The target is a bacterial DNA-binding protein of the MmcQ/YjbR family, or possibly one domain of it.

Target sequence: MAKAKRHTPRKTKAKRGVNYARVQEIARELPGVEDSTSYGTPALKVRGTLLARLKEDGETLVLKTTFTDRELLLGAAPDVFYLTDHYLKYPWILVRLPQIDESFLRELMAEAWQLSAPASLVKEREKG

The starting minibinder: QWSKIGIKRLKKRFLLLLKYFKKKGGGDTSPAEVKKLEELFRKVLRRQFREDDKDKKKKKKKQ

Predicted structure:
Amino acid sequence: MAKAKRHTPRKTKAKRGVNYARVQEIARELPGVEDSTSYGTPALKVRGTLLARLKEDGETLVLKTTFTDRELLLGAAPDVFYLTDHYLKYPWILVRLPQIDESFLRELMAEAWQLSAPASLVKEREKG
Amino acid sequence: QWSKIGIKRLKKRFLLLLKYFKKKGGGDTSPAEVKKLEELFRKVLRRQFREDDKDKKKKKKKQ
Repeated sequence: MAKAKRHTPRKTKAKRGVNYARVQEIARELPGVEDSTSYGTPALKVRGTLLARLKEDGETLVLKTTFTDRELLLGAAPDVFYLTDHYLKYPWILVRLPQIDESFLRELMAEAWQLSAPASLVKEREKG
Repeated sequence: QWSKIGIKRLKKRFLLLLKYFKKKGGGDTSPAEVKKLEELFRKVLRRQFREDDKDKKKKKKKQ
């Protein structure tokens, strides 16, 4: 698994955005999440269920959501979120990683995990 | 009847989006942005309430 993992890159400008390496770090905090591939690009799965994938551009994350949350995010923050016809009937949203704040992404990732993880694993995490 | 969990989730989303607008607006959220956000959430809330009512009627018809 070839990850561009550098522990101290020059952090000069990108205070507002994240890259996929940071997405992976956030995802590792969630129980049962594994790195994988989907359609030839990096992906994240929980117990075999797709939670997120990186688009071919290397900067857009396809993230599991609900249709209601998607409507809110698209309506409020179109600079960050968008949708293509390909995903219209499926509960996914496209996230422009350079435009999203890390704490915002962290919240959305936790919810994507909750939507994708088996109920037993969700209940286990709620205990503690 | 709306669950307390559904209300908490909407509050979290509202606060997250306010934080997003605050960052884009240089430290504070304009009244116009707040109004647009409230209108968006009101629309979604009304739709969710109607869908809950339809689901209840569907279950009663099936029973």

The site has a greasy middle, including L72, A76, V80 and F104, bordered by the acidic D69, E71, D79, D101, E107 and E111. Two binder helices lie against it. Residues numbered above 63 are the target's, and the rest are the binder's unless stated otherwise. All structures and outcomes here are computed predictions of the interface, not measurements.

What happens when the starting design takes F21Y, L37K and Q48R? F21 rests on A76, while L37 grazes A76 and Q48 grazes T68. The variant comes out far behind in the prediction, with no reliable pose. A hydroxyl and a charge beside the nonpolar A76 may be costly, since polar groups give up water when buried.

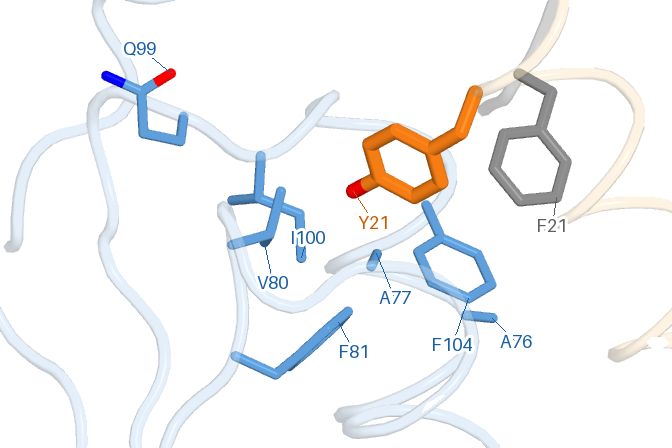
F21Y near target A76, V80 and F104, with the old side chain gray, the new one orange and target residues blue. Only one of the repeated predictions is pictured each time, with dashes for its possible hydrogen bonds; the text follows the consensus of the predictions, so the two can differ.

How about L10F, L16Q, L17P and R47P? L10 skims L72, L16 lies against F104 and E107, L17 sits on A76 and F104, and R47 forms a salt bridge with E71. The prediction puts this set far behind and cannot place it with confidence. Proline lacks the backbone hydrogen that a helix needs, so one in each helix is a likely cause.

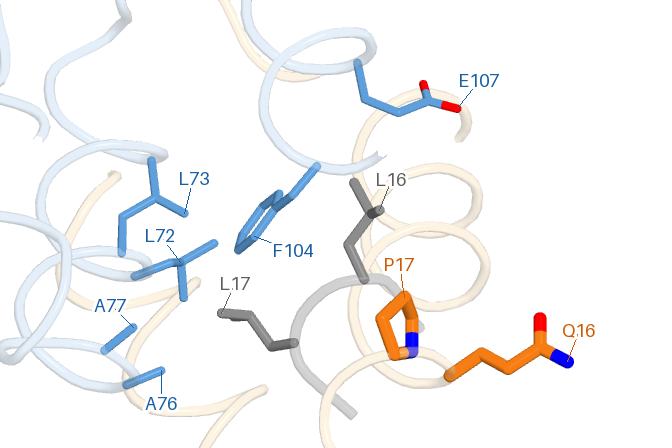
L17P and L16Q, laid onto the earlier pose, near target A76, F104 and E107.

Where do R9Y, R13A, F41E and R47E lead? R9 and R13 both pair with D69, R47 pairs with E71, and F41 leans on L72. They land far behind, without a dependable pose. Trading positive side chains away while adding glutamates probably suits this acidic border poorly.

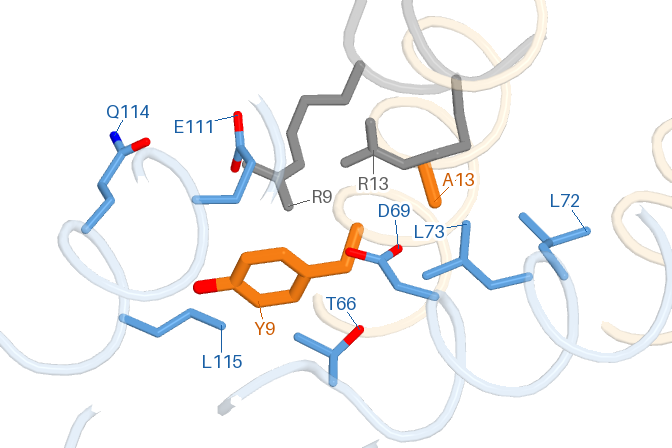
R13A and R9Y near target D69, L72 and E111.

What do R9Q, L10F, L17F and F41Y do together? R9 pairs with D69, L10 and F41 are next to L72, and L17 covers A76 and F104. This round also comes out far behind, its position uncertain. A rigid ring may not fit the space that L17 occupies, although any of the changes could contribute.

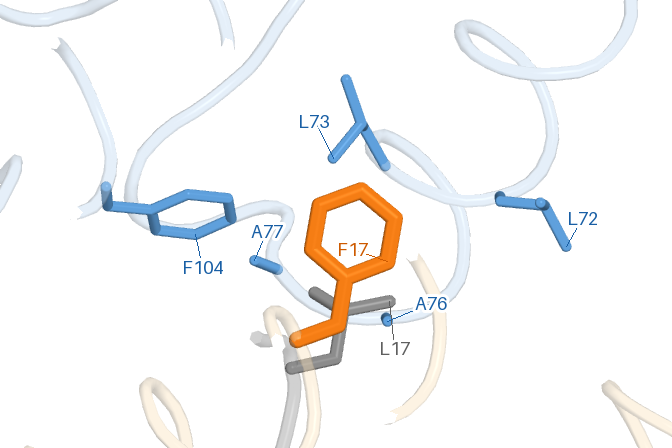
L17F, laid onto the earlier pose, near target L72, A76 and F104.

And L10E, Y20I and L37V? L10 and L37 lightly touch L72 and A76 respectively, while Y20 lies across A77, V80 and F104 and hydrogen-bonds to D79. The result is far behind in the prediction, and no pose is convincing. Losing the broad ring at 20 may matter, as may putting an acid near the greasy middle.

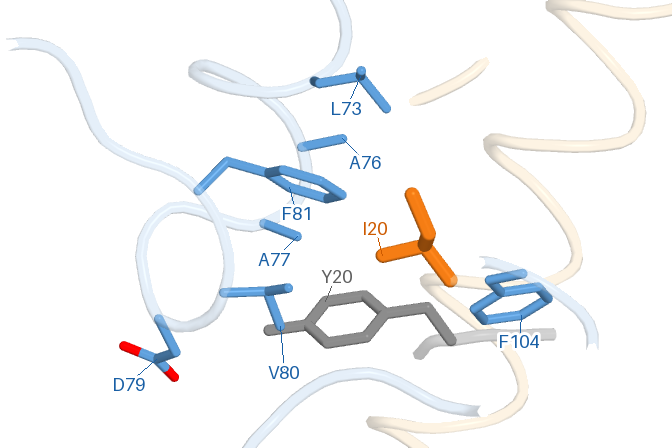
Y20I near target A77, D79, V80 and F104.

What follows from Y20F, K23R and V44L? Y20 has its hydrogen bond to D79 and its nonpolar neighbours, K23 pairs with D101, and V44 meets T68, E71 and L72. The trio comes out far ahead and becomes the working design. F20 gives up the hydrogen bond and nestles against V80, I100, D101 and F104. R23 keeps the salt bridge and reaches S103, and L44 rests on E71 and L72. Elsewhere, L17 gains L73 and L37 gains L72, which F41 loses. Without its hydroxyl, the ring may settle better into the nonpolar patch, but the changes share the credit.

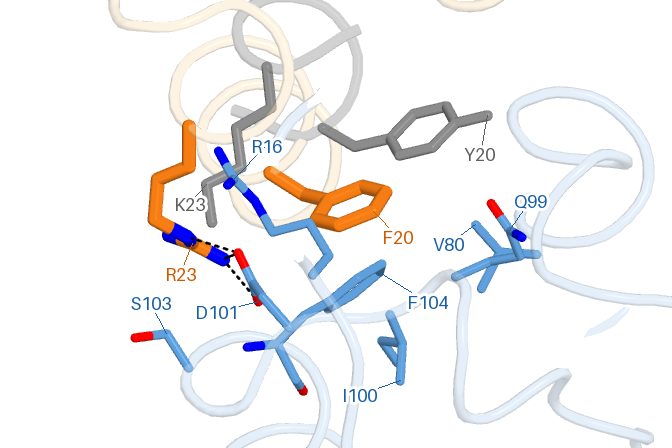
Y20F and K23R near target V80, I100, D101, S103 and F104.

How does this working design respond to K12Y, L37Y, K43N and L44E? K12 pairs with E111, L37 touches L72, K43 brushes E71, and L44 lies on E71 and L72. The variant falls far behind, with no trustworthy pose. It removes a salt bridge and would bring a negative charge up to E71, both plausible penalties.

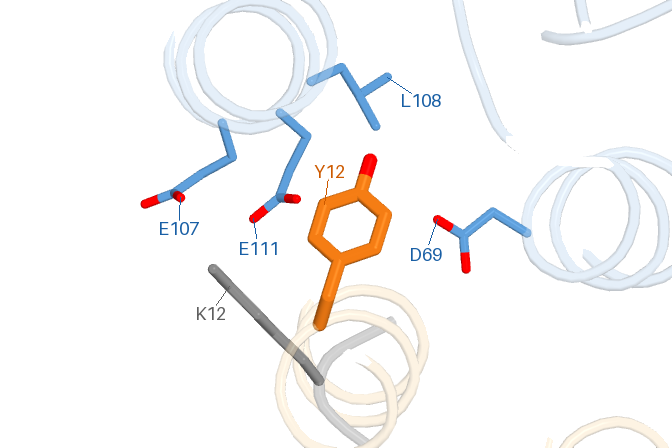
K12Y, laid onto the earlier pose, near target E107, L108 and E111.

What of K12R, R13E, F21R and L44K? K12 pairs with E111, R13 pairs with D69, F21 covers A76, and L44 meets E71 and L72. Again the prediction puts the variant far behind and leaves its placement unresolved. E13 would probably repel D69, and charges at 21 and 44 replace side chains suited to nonpolar contact.

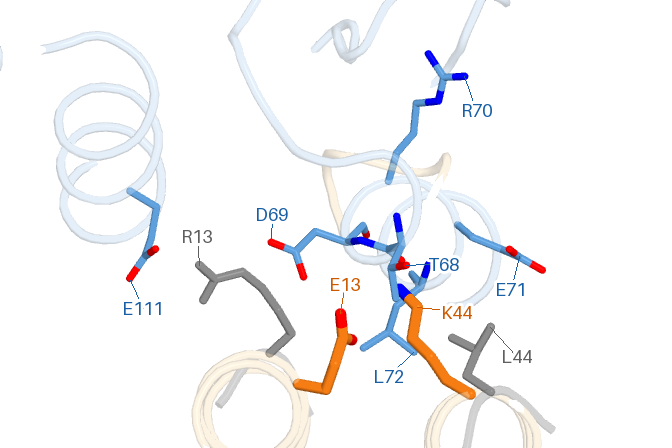
R13E and L44K, laid onto the earlier pose, near target D69, E71 and L72.

How do R9M, L16G, R23G and K24Q fare? R9 now only skims D69, E111 and their neighbours, L16 lies on F104 and E107, and R23 and K24 pair with D101 and D79. They come out behind. M9 leans on E111 and L115, and G16 hardly reaches its old partners. G23 and Q24 instead hydrogen-bond to the target's A14 and R16, respectively. The lost salt bridges and the helix-loosening glycines are reasonable suspects.

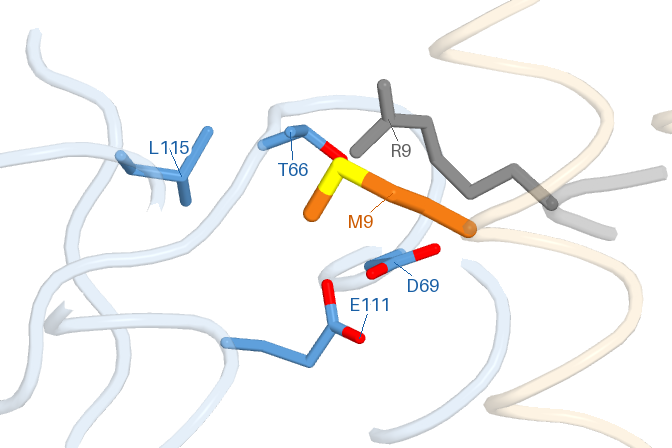
R9M near target T66, D69, E111 and L115.

What happens with just R9S and F20Y? R9 sits loosely by D69 and E111, and F20 contacts V80, I100, D101 and F104. This pair ends up far behind in the prediction. S9 hydrogen-bonds to D69, while Y20 recovers its bond to D79 but leaves I100 and D101. The hydroxyl may draw the ring away from a better seat, though the serine's part cannot be separated here.

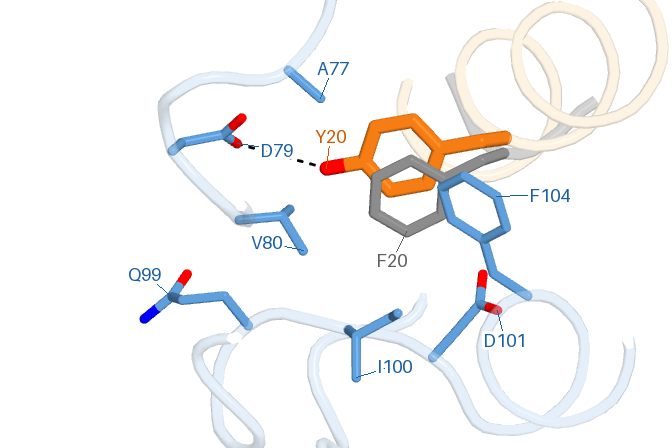
F20Y near target D79, V80, I100, D101 and F104.

What about R13I and L40I? R13 touches D69 and E111, with a salt bridge to D69, and L40 rests on G75. The pair comes out ahead and is carried forward. I13 lies against D69, L72 and L73, and I40 adds L72 to its contact with G75. F41 returns to L72, and L44 reaches T68. Fuller nonpolar cover around L72 seems to outweigh the lost salt bridge.

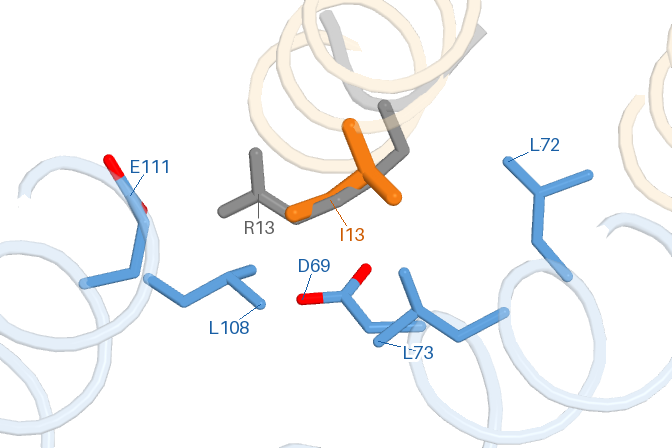
R13I near target D69, L72, L73 and E111.

Where do R9S, I13M, R23Y and L37I leave things? R9 now bridges D69 and E111, I13 covers D69, L72 and L73, R23 pairs with D101, and L37 touches L72 and A76. The variant comes out far behind. S9 hydrogen-bonds to D69 and M13 extends to L108, but Y23 finds no lasting partner and I37 keeps only A76. L10 also slips off L72, and F20 off V80 and I100. Loosening across the greasy middle, along with the lost D101 pairing, may explain the drop.

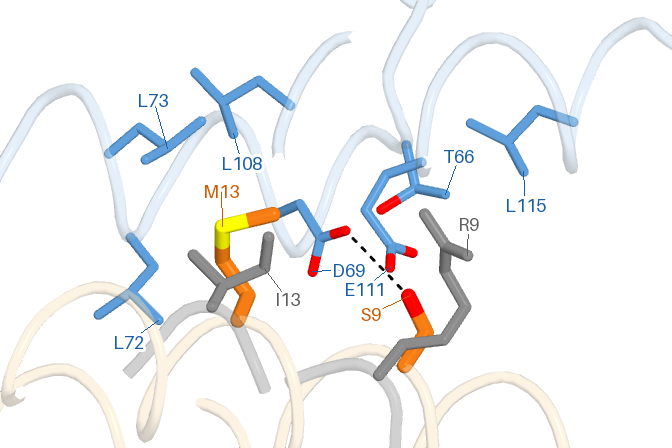
I13M and R9S near target D69, L72, L73 and L108.

What is the effect of K12R and Q48E? K12 forms a salt bridge with E111, and Q48 has no regular contact. The prediction comes out about level, so the working design stays. R12 pairs with E111 as the lysine did, E48 remains free, and R9 touches D69 without its former salt bridge. Either positive side chain appears to serve at 12.

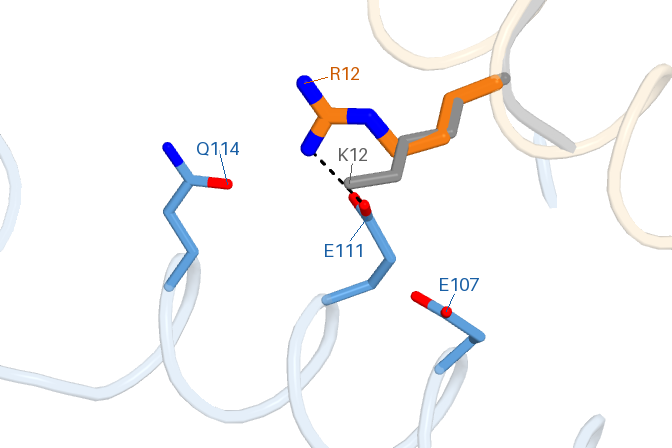
K12R near target E107, E111 and Q114.

How will Q1M, L16Y, F20W and L44V do? Q1 is away from the target, L16 lies on F104 and E107, F20 sits among V80, I100, D101 and F104, and L44 spans T68, E71 and L72. This set finishes behind. Y16 adds a hydrogen bond to E111, W20 trades I100 for A77, and V44 keeps only E71. K19 and Q48 find polar partners, but the salt bridges from R9 to D69 and K24 to D79 disappear. The larger rings may shift the first helix, while valine seems to give less cover at 44.

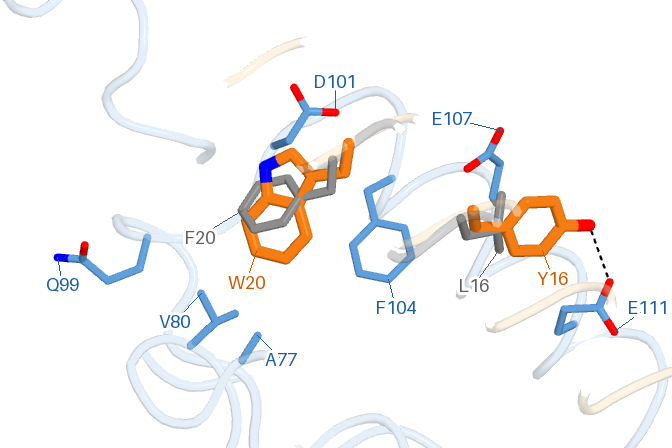
F20W and L16Y near target A77, V80, F104, E107 and E111.

What comes of G6I, R9S, K12R and L16A? G6 has no regular contact, R9 bridges D69 and E111, K12 pairs with E111, and L16 lies on F104 and E107. The prediction puts this variant ahead, making it the working design. I6 reaches T68, S9 hydrogen-bonds to D69 and E111, and R12 and A16 keep their predecessors' partners. L10 gains a backbone-mediated hydrogen bond to D69, and K19 pairs with E107. Smaller side chains at 9 and 16 may let the helix sit closer. R9S also appeared in rounds that fell far behind, so its value may depend on the accompanying changes.

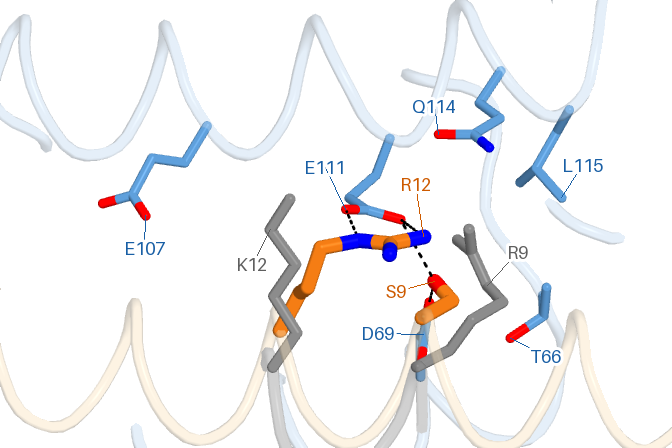
R9S and K12R near target D69, E107 and E111.

And S9V with L17I? S9 hydrogen-bonds to D69 and E111, and L17 is surrounded by L72, L73, A76 and F104. Together they come out far behind, with no credible pose. Valine cannot make serine's hydrogen bonds, and isoleucine branches nearer the backbone than leucine, so either could spoil a close fit.

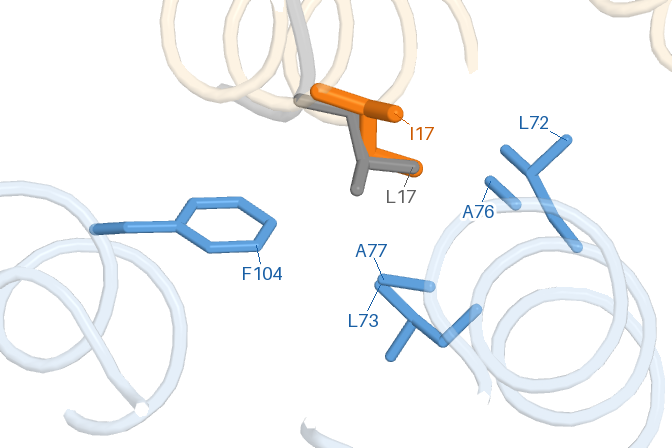
L17I, laid onto the earlier pose, near target L72, L73, A76 and F104.

What do Q1S, K22R and F41Y bring? Q1 and K22 have no settled partners, and F41 leans on L72. The variant comes out neither clearly ahead nor behind, and is not kept. S1 and R22 stay free while Y41 holds the L72 contact. This tolerance suggests that F41Y was not the main trouble when it appeared earlier.

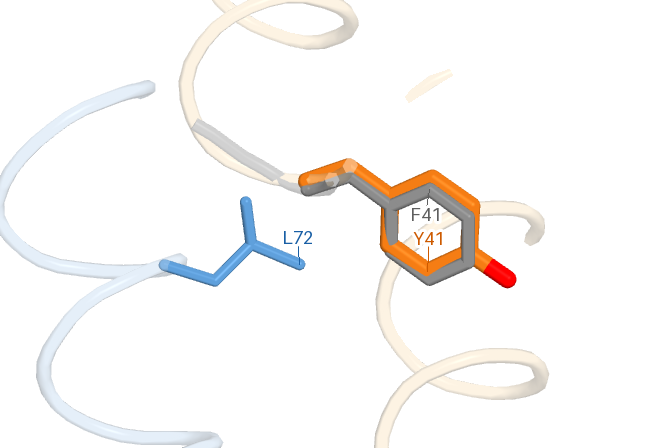
F41Y beside target L72.

The best design overall is the one completed by G6I, R9S, K12R and L16A, which also carries Y20F, K23R, V44L, R13I and L40I. It comes out far ahead of the start, with a confidently predicted interface.

Its sequence: QWSKIIIKSLKRIFLALLKFFKRKGGGDTSPAEVKKLEEIFRKLLRRQFREDDKDKKKKKKKQ

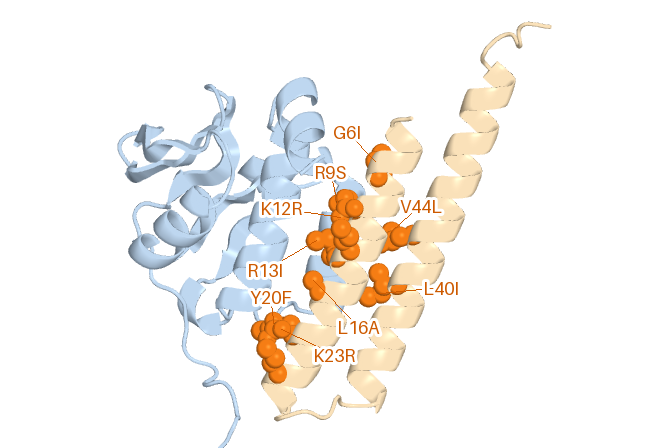
The whole final complex, with the target pale blue, the binder pale orange and side chains that differ from the start as orange spheres.

The predictions favor a nonpolar binder face over the target's greasy middle. L17 sits at its centre, F20 fills the patch by V80, I100 and F104, and F21 covers A76. L10, I13, L37, I40, L44 and an aromatic ring at 41 gather around L72, with I6 on T68. At the acidic border they favor lysine or arginine at 12 for E111, and K19, R23, K24 and R47 for E107, D101, D79 and E71. In this setting, a small hydrogen-bonding serine suits 9 and alanine suffices at 16.

The predictions disfavor helical prolines, acids facing the border, charges on the nonpolar face, and tyrosine or tryptophan in place of F20. Every variant that replaced L17 or L37 also came out far behind. Since changes always arrived in groups, these preferences are inferences about the whole face, and whether any of these designs really binds is unknown.